# Designing a minibinder against a Flavobacterium plasmid stabilization protein

The target is a plasmid stabilization system protein from Flavobacterium, or possibly one domain of it. Its binding site is mostly helical, mixing hydrophobic and charged side chains, with contributions from a strand and several loops.

Target sequence: MKNKKYVADTVKSDLREAAEWYNNAKKGLGLIFLRDINVNITYITENPLVYSIRYSNIRVAFSNKFPYGIHYEFILQENQVNIIAVYHTSRSPKL

Starting binder, 84 residues: DYYYGDYGEEDYELLNFKGDIKKLADILLEFSDPPFSLDAIKEYLISKGFSEEKAEKLISKRGKFKSSGNFEMYLAYKVYKSQQ

A model of the two together, with the target as the first chain:
């Protein structure tokens, strides 16, 4: 059941910036944010079909600790999960 | 919506982290790129300068974490500290 996980470079950059923003808002909060997002990403990798498709072939997993949605696609033939975006829910009105 | 139980916070709440959060994020995200396996994690840790004995000790702690994501965060922090 070992799916491959790939995180887009833009997602990595956005997560670094969000973690810094949270840490500047409150010491330690950036660490809690990173941990929460990573726990969600690994869950998605292990269970890529549990979230419904929201648009095109993109699925969204929402954090219940932070107001973020994790946008991903699952490429069945490659057993690959592509994490394509992590958006603050108030900044993704088109969804 | 109730997505994860999270009982592993003790490790990094106790670590009193005051370091570079962006560098820690980079390590975490690099660490999670390959398919997850304990052998792959061991090889990665050795490539970061850990002895085989130390790498196996860190990996042996896997059972203390409810999720692979929490375990990855713990390992990322250990790599971060080893580079200070």
């Amino acid at each position: 059941m070992k799916n491959k996980k790939y995180v887009a470079d833009t997602v990595k950059s956005d997560l670094r910036e969000a973690a810094e923003w949270y840490n500047n808002a409150k010491k330690g909060l950036g660490l809690i944010f990173l941990r929460d997002i990573n726990v969600n990403i690994t869950y998605i990798t292990e269970n890529p079909l549990v979230y419904s498709i929201r648009y095109s072939n993109i699925r969204v997993a929402f954090s219940n600790k932070f107001p973020y949605g994790i946008h991903y696609e699952f490429i069945l033939q490659e057993n690959q999960v592509n994490i394509i975006a992590v958006y603050h829910t108030s900044r993704s009105p088109k969804l | 919506d109730y997505y994860y139980g999270d009982y592993g916070e003790e490790d990094y709440e106790l670590l009193n982290f005051k370091g570079d959060i962006k560098k820690l994020a980079d390590i975490l995200l690099e660490f999670s790129d390959p398919p997850f396996s304990l052998d792959a994690i061991k090889e990665y840790l050795i490539s970061k300068g850990f002895s085989e004995e130390k790498a196996e000790k860190l990996i042996s702690k896997r059972g203390k974490f409810k999720s692979s994501g929490n375990f990855e965060m713990y390992l990322a922090y250990k790599v971060y500290k080893s580079q200070q």

Every structure and outcome here is a computed view of the interface, and none comes from an experiment. Each candidate is built on the best design so far, called the reference, and compared with it. Target residues are always identified as such; all others belong to the binder.

## The N-terminal loop and helices 2 and 5

The predicted affinity of the D1R variant, set against the starting reference, comes out about even. Neither aspartate nor arginine makes a lasting target contact from this loop position, which probably explains why reversing the charge matters so little. D1 stays.

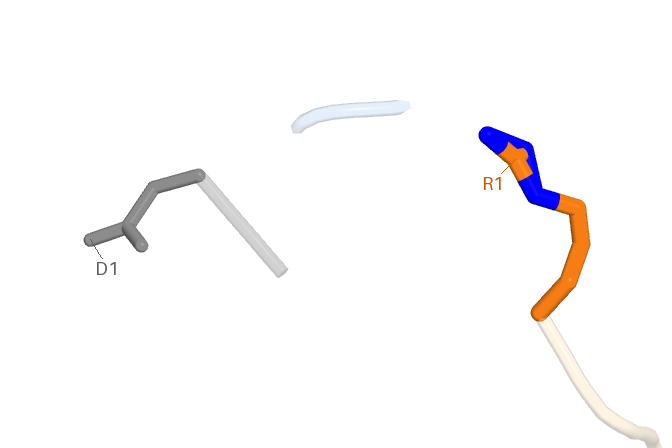
D1R, with the old binder laid onto the new pose, the old side chain gray and the new orange; target residues, blue in close-ups, are too distant to be drawn here. The close-ups each come from a single predicted structure, whose polar contacts are dashed; a bond that most other predictions lack is treated as absent in the text.

For F17Y with A25R, the prediction is a large setback. Loop residue F17 only grazes target L31, while A25 in helix 2 rests against target R16 and L34. The candidate cannot be placed reliably on the target. A long, positive side chain beside target R16 is a plausible cause, though the tyrosine may contribute.

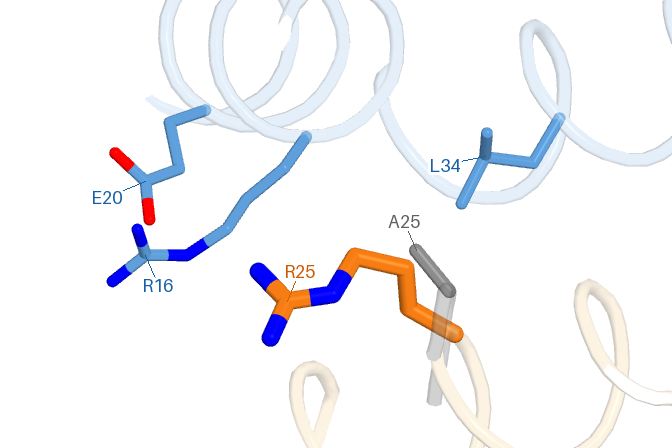
A25R, with target R16, E20 and L34.

If you make Y4L, K22D and N70L in this binder, predicted binding goes down sharply. Y4 has no stable partner in the reference, but K22 forms a salt bridge with target E20, and N70 in helix 5 hydrogen-bonds to target R35. Their replacements cannot reproduce those side-chain interactions, but without a trustworthy bound structure the cause remains open.

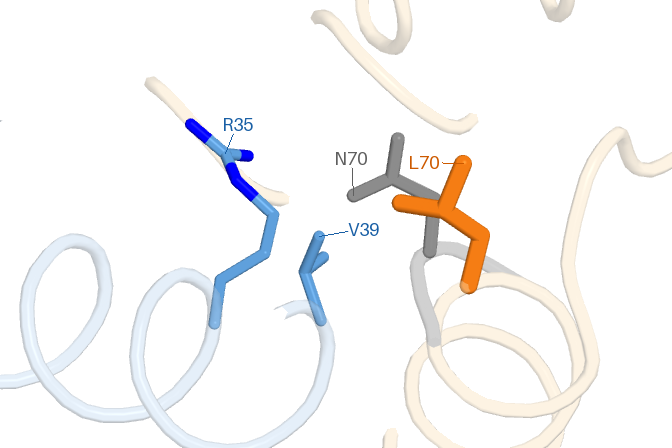
N70L, with target R35 and V39.

Next come Y2N, F36P and M73H: modelled binding worsens greatly. Loop positions 2 and 36 make little or no contact before or after. M73 lies against target L31, L34 and R35, whereas the more polar histidine misses target L34. The binder shifts, and helix 5 loses polar links to target K5, T42 and E46. Any of the substitutions could be responsible.

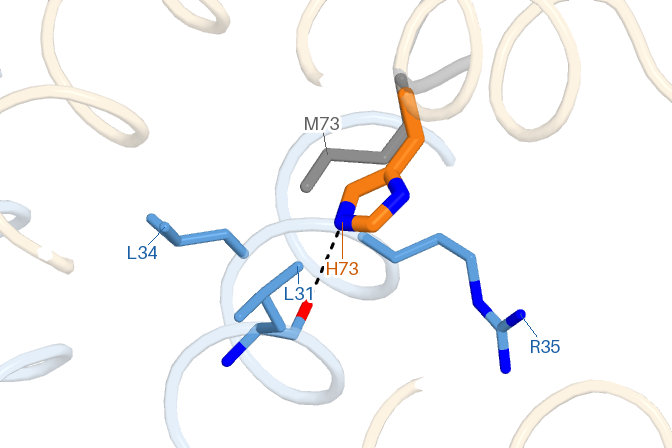
M73H, with target L31, L34 and R35.

The variant with Y3K, I21A and L28K is expected to bind far worse. Y3 has no settled contact, but I21 nestles among target A19, E20, N23, G30, L31 and L34, and L28 meets target N38. No dependable pose emerges. Alanine probably underfills the hollow around position 21, although the added lysines could also hurt.

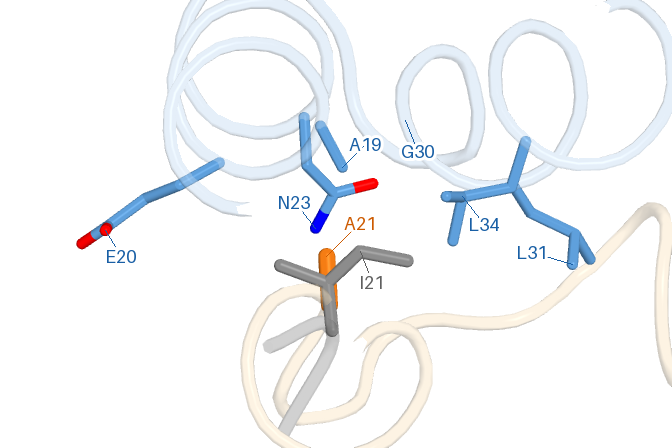
I21A, with target A19, E20, N23, G30, L31 and L34.

## The far end of helix 2 and the target's leucines

The L29F variant's computed affinity rises above the reference. L29 in helix 2 touches target K12; phenylalanine keeps that contact and also reaches target L15. This lone substitution earns the credit, probably because the larger ring covers more hydrophobic surface. The candidate becomes the reference.

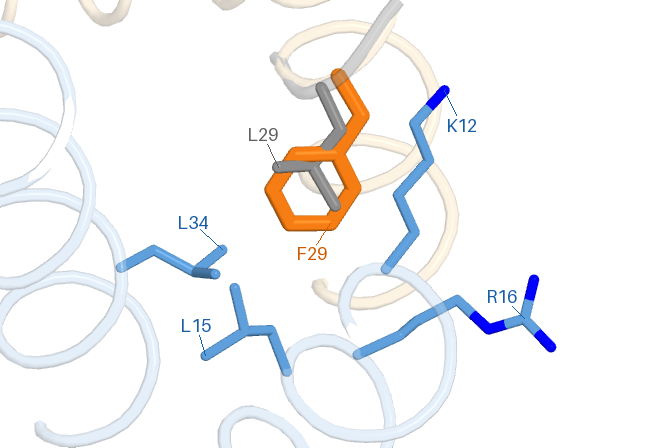
L29F, with target K12, L15, R16 and L34.

Set against that reference, the S32L and F36D variant comes out ahead in predicted affinity. S32 merely brushes target strand residues K5 and V7, whereas leucine settles against both and against target I41. F36 has no persistent contact, but aspartate forms a salt bridge with target K2. Elsewhere, Y3 and Y4 engage the target, while M73 loses target L34 and S68 its hydrogen bond to target E46. Either substitution could explain the gain, and both are carried forward.

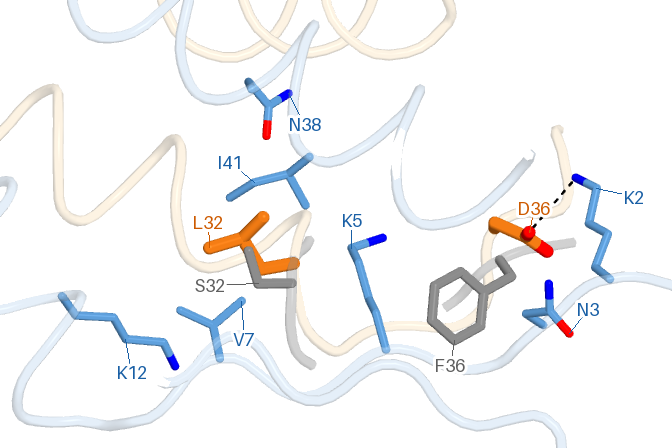
S32L and F36D, with target residues including K2, K5, V7 and I41.

For M73F, the prediction is a neutral change. The ring keeps methionine's contacts with target L31 and R35 and recovers target L34. Losses elsewhere, including the backbone hydrogen bond from G69 to target T42, may offset the extra packing. The reference keeps M73.

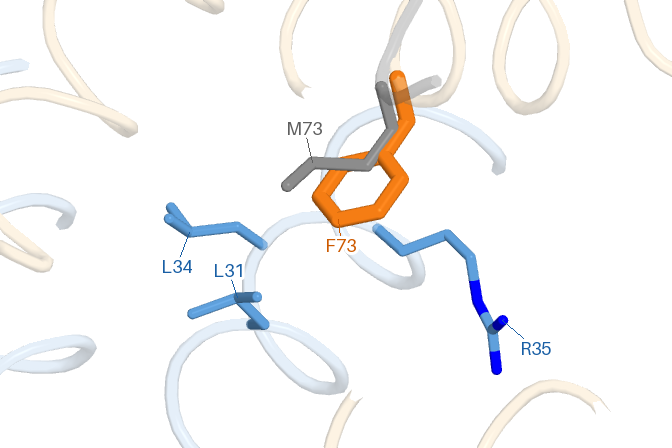
M73F, with target L31, L34 and R35.

## Helix 2 along the target's helical face

If you make I21K and F29E, modelled binding drops steeply. Lysine leaves most of isoleucine's hollow, touching only target G28 and L31. Glutamate gains a salt bridge with target R16 but gives up the ring's packing against target K12 and L15. K22 also loses its salt bridge. Charge seems a poor exchange for hydrophobic packing at one or both positions.

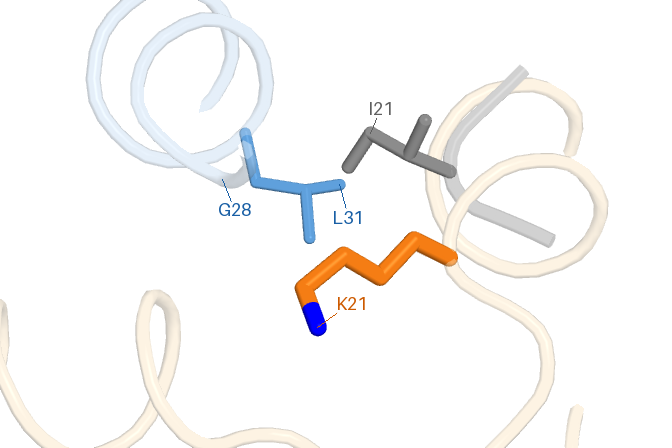
I21K, with the old binder laid onto the new pose, beside target G28 and L31.

Consider K22E with L32M: predicted binding holds. Position 22 trades its salt bridge with target E20 for a like-charge pairing, and methionine retains only target V7 among leucine's partners. Y3 loses contacts too, while M73 regains target L34. The contacts do not readily explain the tie, which suggests that this salt bridge is dispensable. Neither substitution is kept.

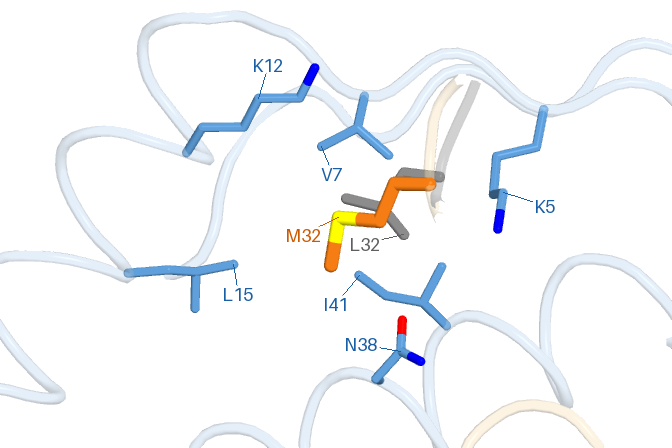
L32M, with target residues including K5, V7 and I41.

The variant with K18Y, I21V and S67F is predicted to bind worse. In the loops, tyrosine packs against target K27, which K18 hardly reaches, and F67 keeps serine's contact with target V39. Valine, one carbon smaller than isoleucine, stays in the hollow but misses target L34. A looser fit may matter, although Y3 and Y4 also lose contacts and no substitution is isolated.

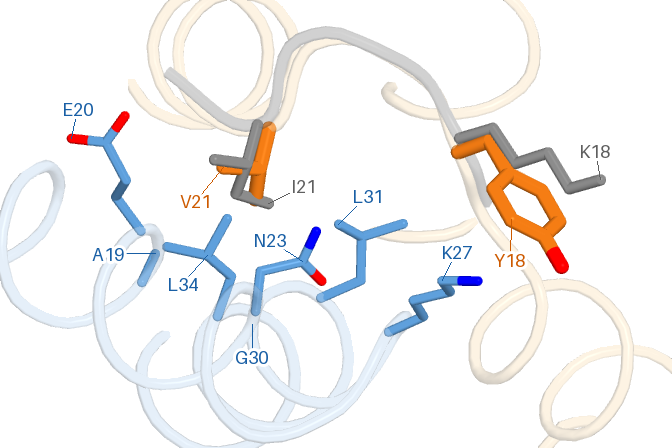
I21V and K18Y, with target residues including A19, N23, K27, L31 and L34.

## Contacts on and around the two binding helices

With Y4Q, L24V and E72M, computed affinity sinks below the reference. Y4 lies along the target loop from N64 to P67; glutamine preserves only the backbone hydrogen bond to target K65. Position 24 still touches target L31, but methionine loses E72's hydrogen bond to target N38. Both the missing ring and the missing polar group are plausible costs.

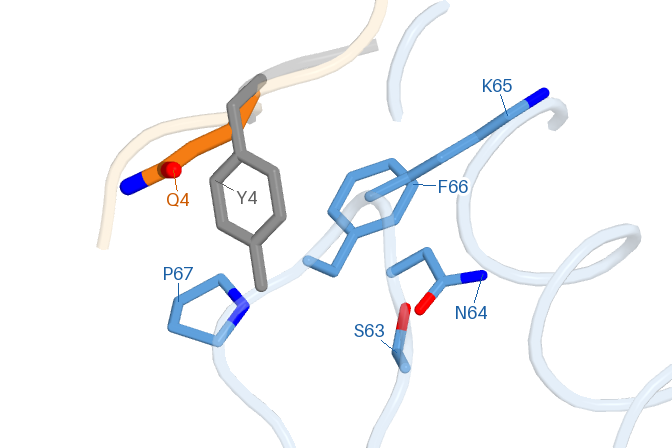
Y4Q, with target S63, N64, K65, F66 and P67.

The predicted affinity of the F29M and M73L variant comes out far behind the reference. M29 meets target K12, L15 and R16, as F29 does here, while L73 keeps target R35 but loses target L31. Y3 and Y4 shed some packing. These changes hardly explain so large a drop; side-chain shape may matter even when partners stay the same.

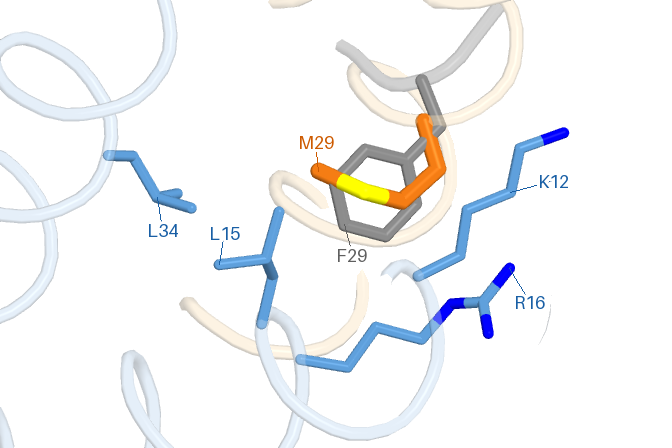
F29M, with target K12, L15, R16 and L34.

For L15A, F29M and G69D, the computed result is a large setback. In helix 1, alanine gives up L15's packing against target G28 and I32. M29 retains target K12 and L15. G69 hydrogen-bonds through its backbone to target N38 and T42; aspartate keeps only the first bond, and the binder shifts. A side chain here may obstruct close approach, though the other substitutions could share the blame.

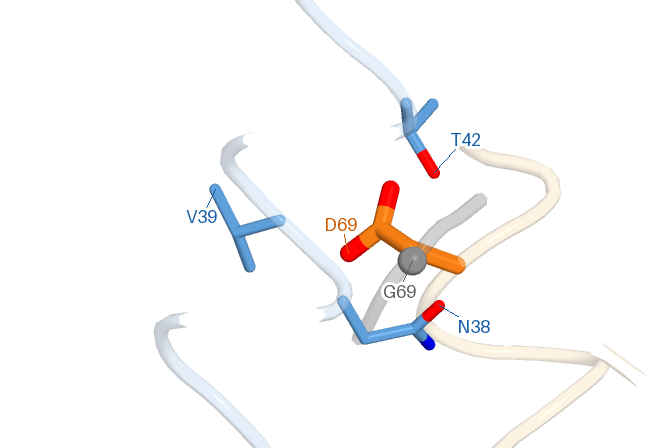
G69D, with target N38, V39 and T42.

If you make Y3H, I21F and L28R, expected binding falls a long way. In the reference, Y3 contacts target L29, I32, K65 and F66, I21 fills its hollow, and L28 lies against target L34 and N38. The candidate has no credible bound arrangement. Phenylalanine may overfill the hollow, and the more polar replacements may suit their hydrophobic neighbours poorly.

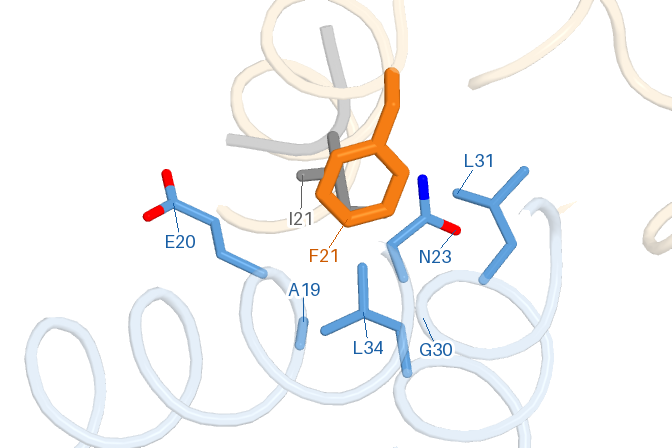
I21F, with target A19, E20, N23, G30, L31 and L34.

Now take Y2F, G69E and E72A: modelled binding worsens greatly. Position 2 moves from target W21 and Y22 to target L29. E69 presses against target N38 and V39 without glycine's backbone hydrogen bonds, and A72 loses its bond to target N38. Weakened polar anchoring of helix 5 is a reasonable inference, though the loop changes too.

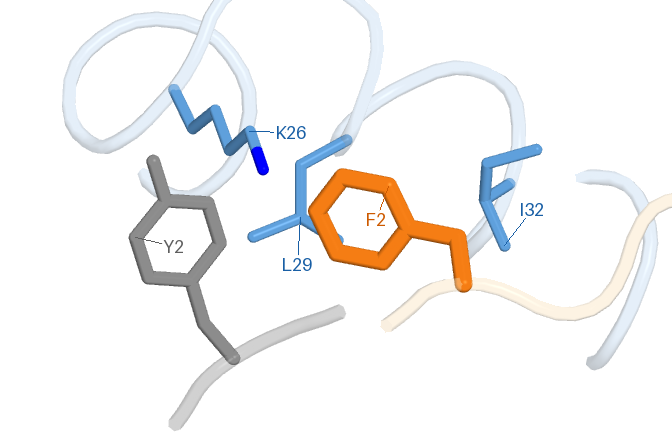
Y2F, with the old binder laid onto the new pose, beside target K26, L29 and I32.

The variant with L32I, P34L and M73F is predicted to bind better. Isoleucine keeps target K5 and V7 and exchanges target I41 for target N38. Loop position 34 has no lasting contact either way, and F73 adds target L34. Since M73F alone is neutral on the same reference, the gain appears to need L32I, P34L or both, perhaps together with the ring. All three are kept.

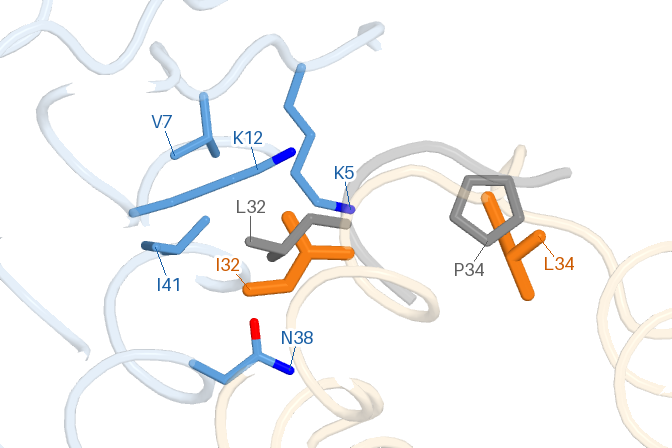
L32I and P34L, with target K5, V7, K12, N38 and I41.

## The whole interface

This last candidate is the best overall. It carries L29F, S32I, P34L, F36D and M73F relative to the start, and is predicted to bind far better, with a confidently modelled interface.

Final binder: DYYYGDYGEEDYELLNFKGDIKKLADILFEFIDLPDSLDAIKEYLISKGFSEEKAEKLISKRGKFKSSGNFEFYLAYKVYKSQQ

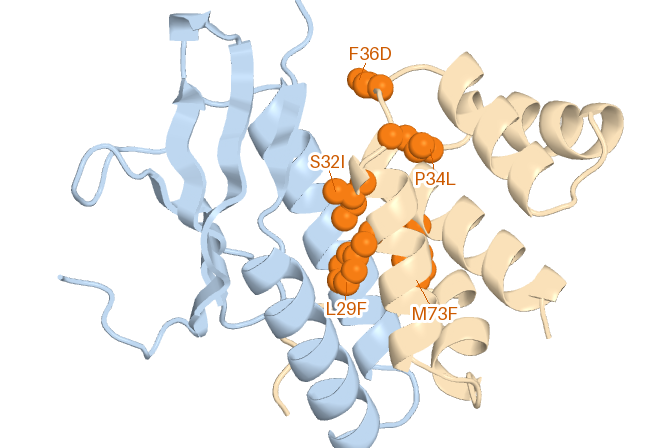
The final complex, with the target pale blue, the binder pale orange and side chains that differ from the start as orange spheres.

The predictions favor a hydrophobic face on helix 2: isoleucine at 21, a small residue at 25, leucine at 28, phenylalanine at 29 and a branched hydrophobic residue at 32. Only the benefit of F29 is isolated; the other preferences are inferred from combined substitutions. Alongside this face, acidic D26, D33 and D36 pair with target R16, K12 and K2, respectively.

On helix 5, they favor glycine at 69, a hydrogen-bonding partner for target N38 at 72, and phenylalanine or methionine at 73 against target L31. Tyrosines at 2 to 4 extend the interface, though some of their contacts can be lost without a net penalty. The predictions argue against resizing I21, putting charges at 21, 25, 28 or 29, and placing an acidic side chain at 69, where the backbone itself meets the target.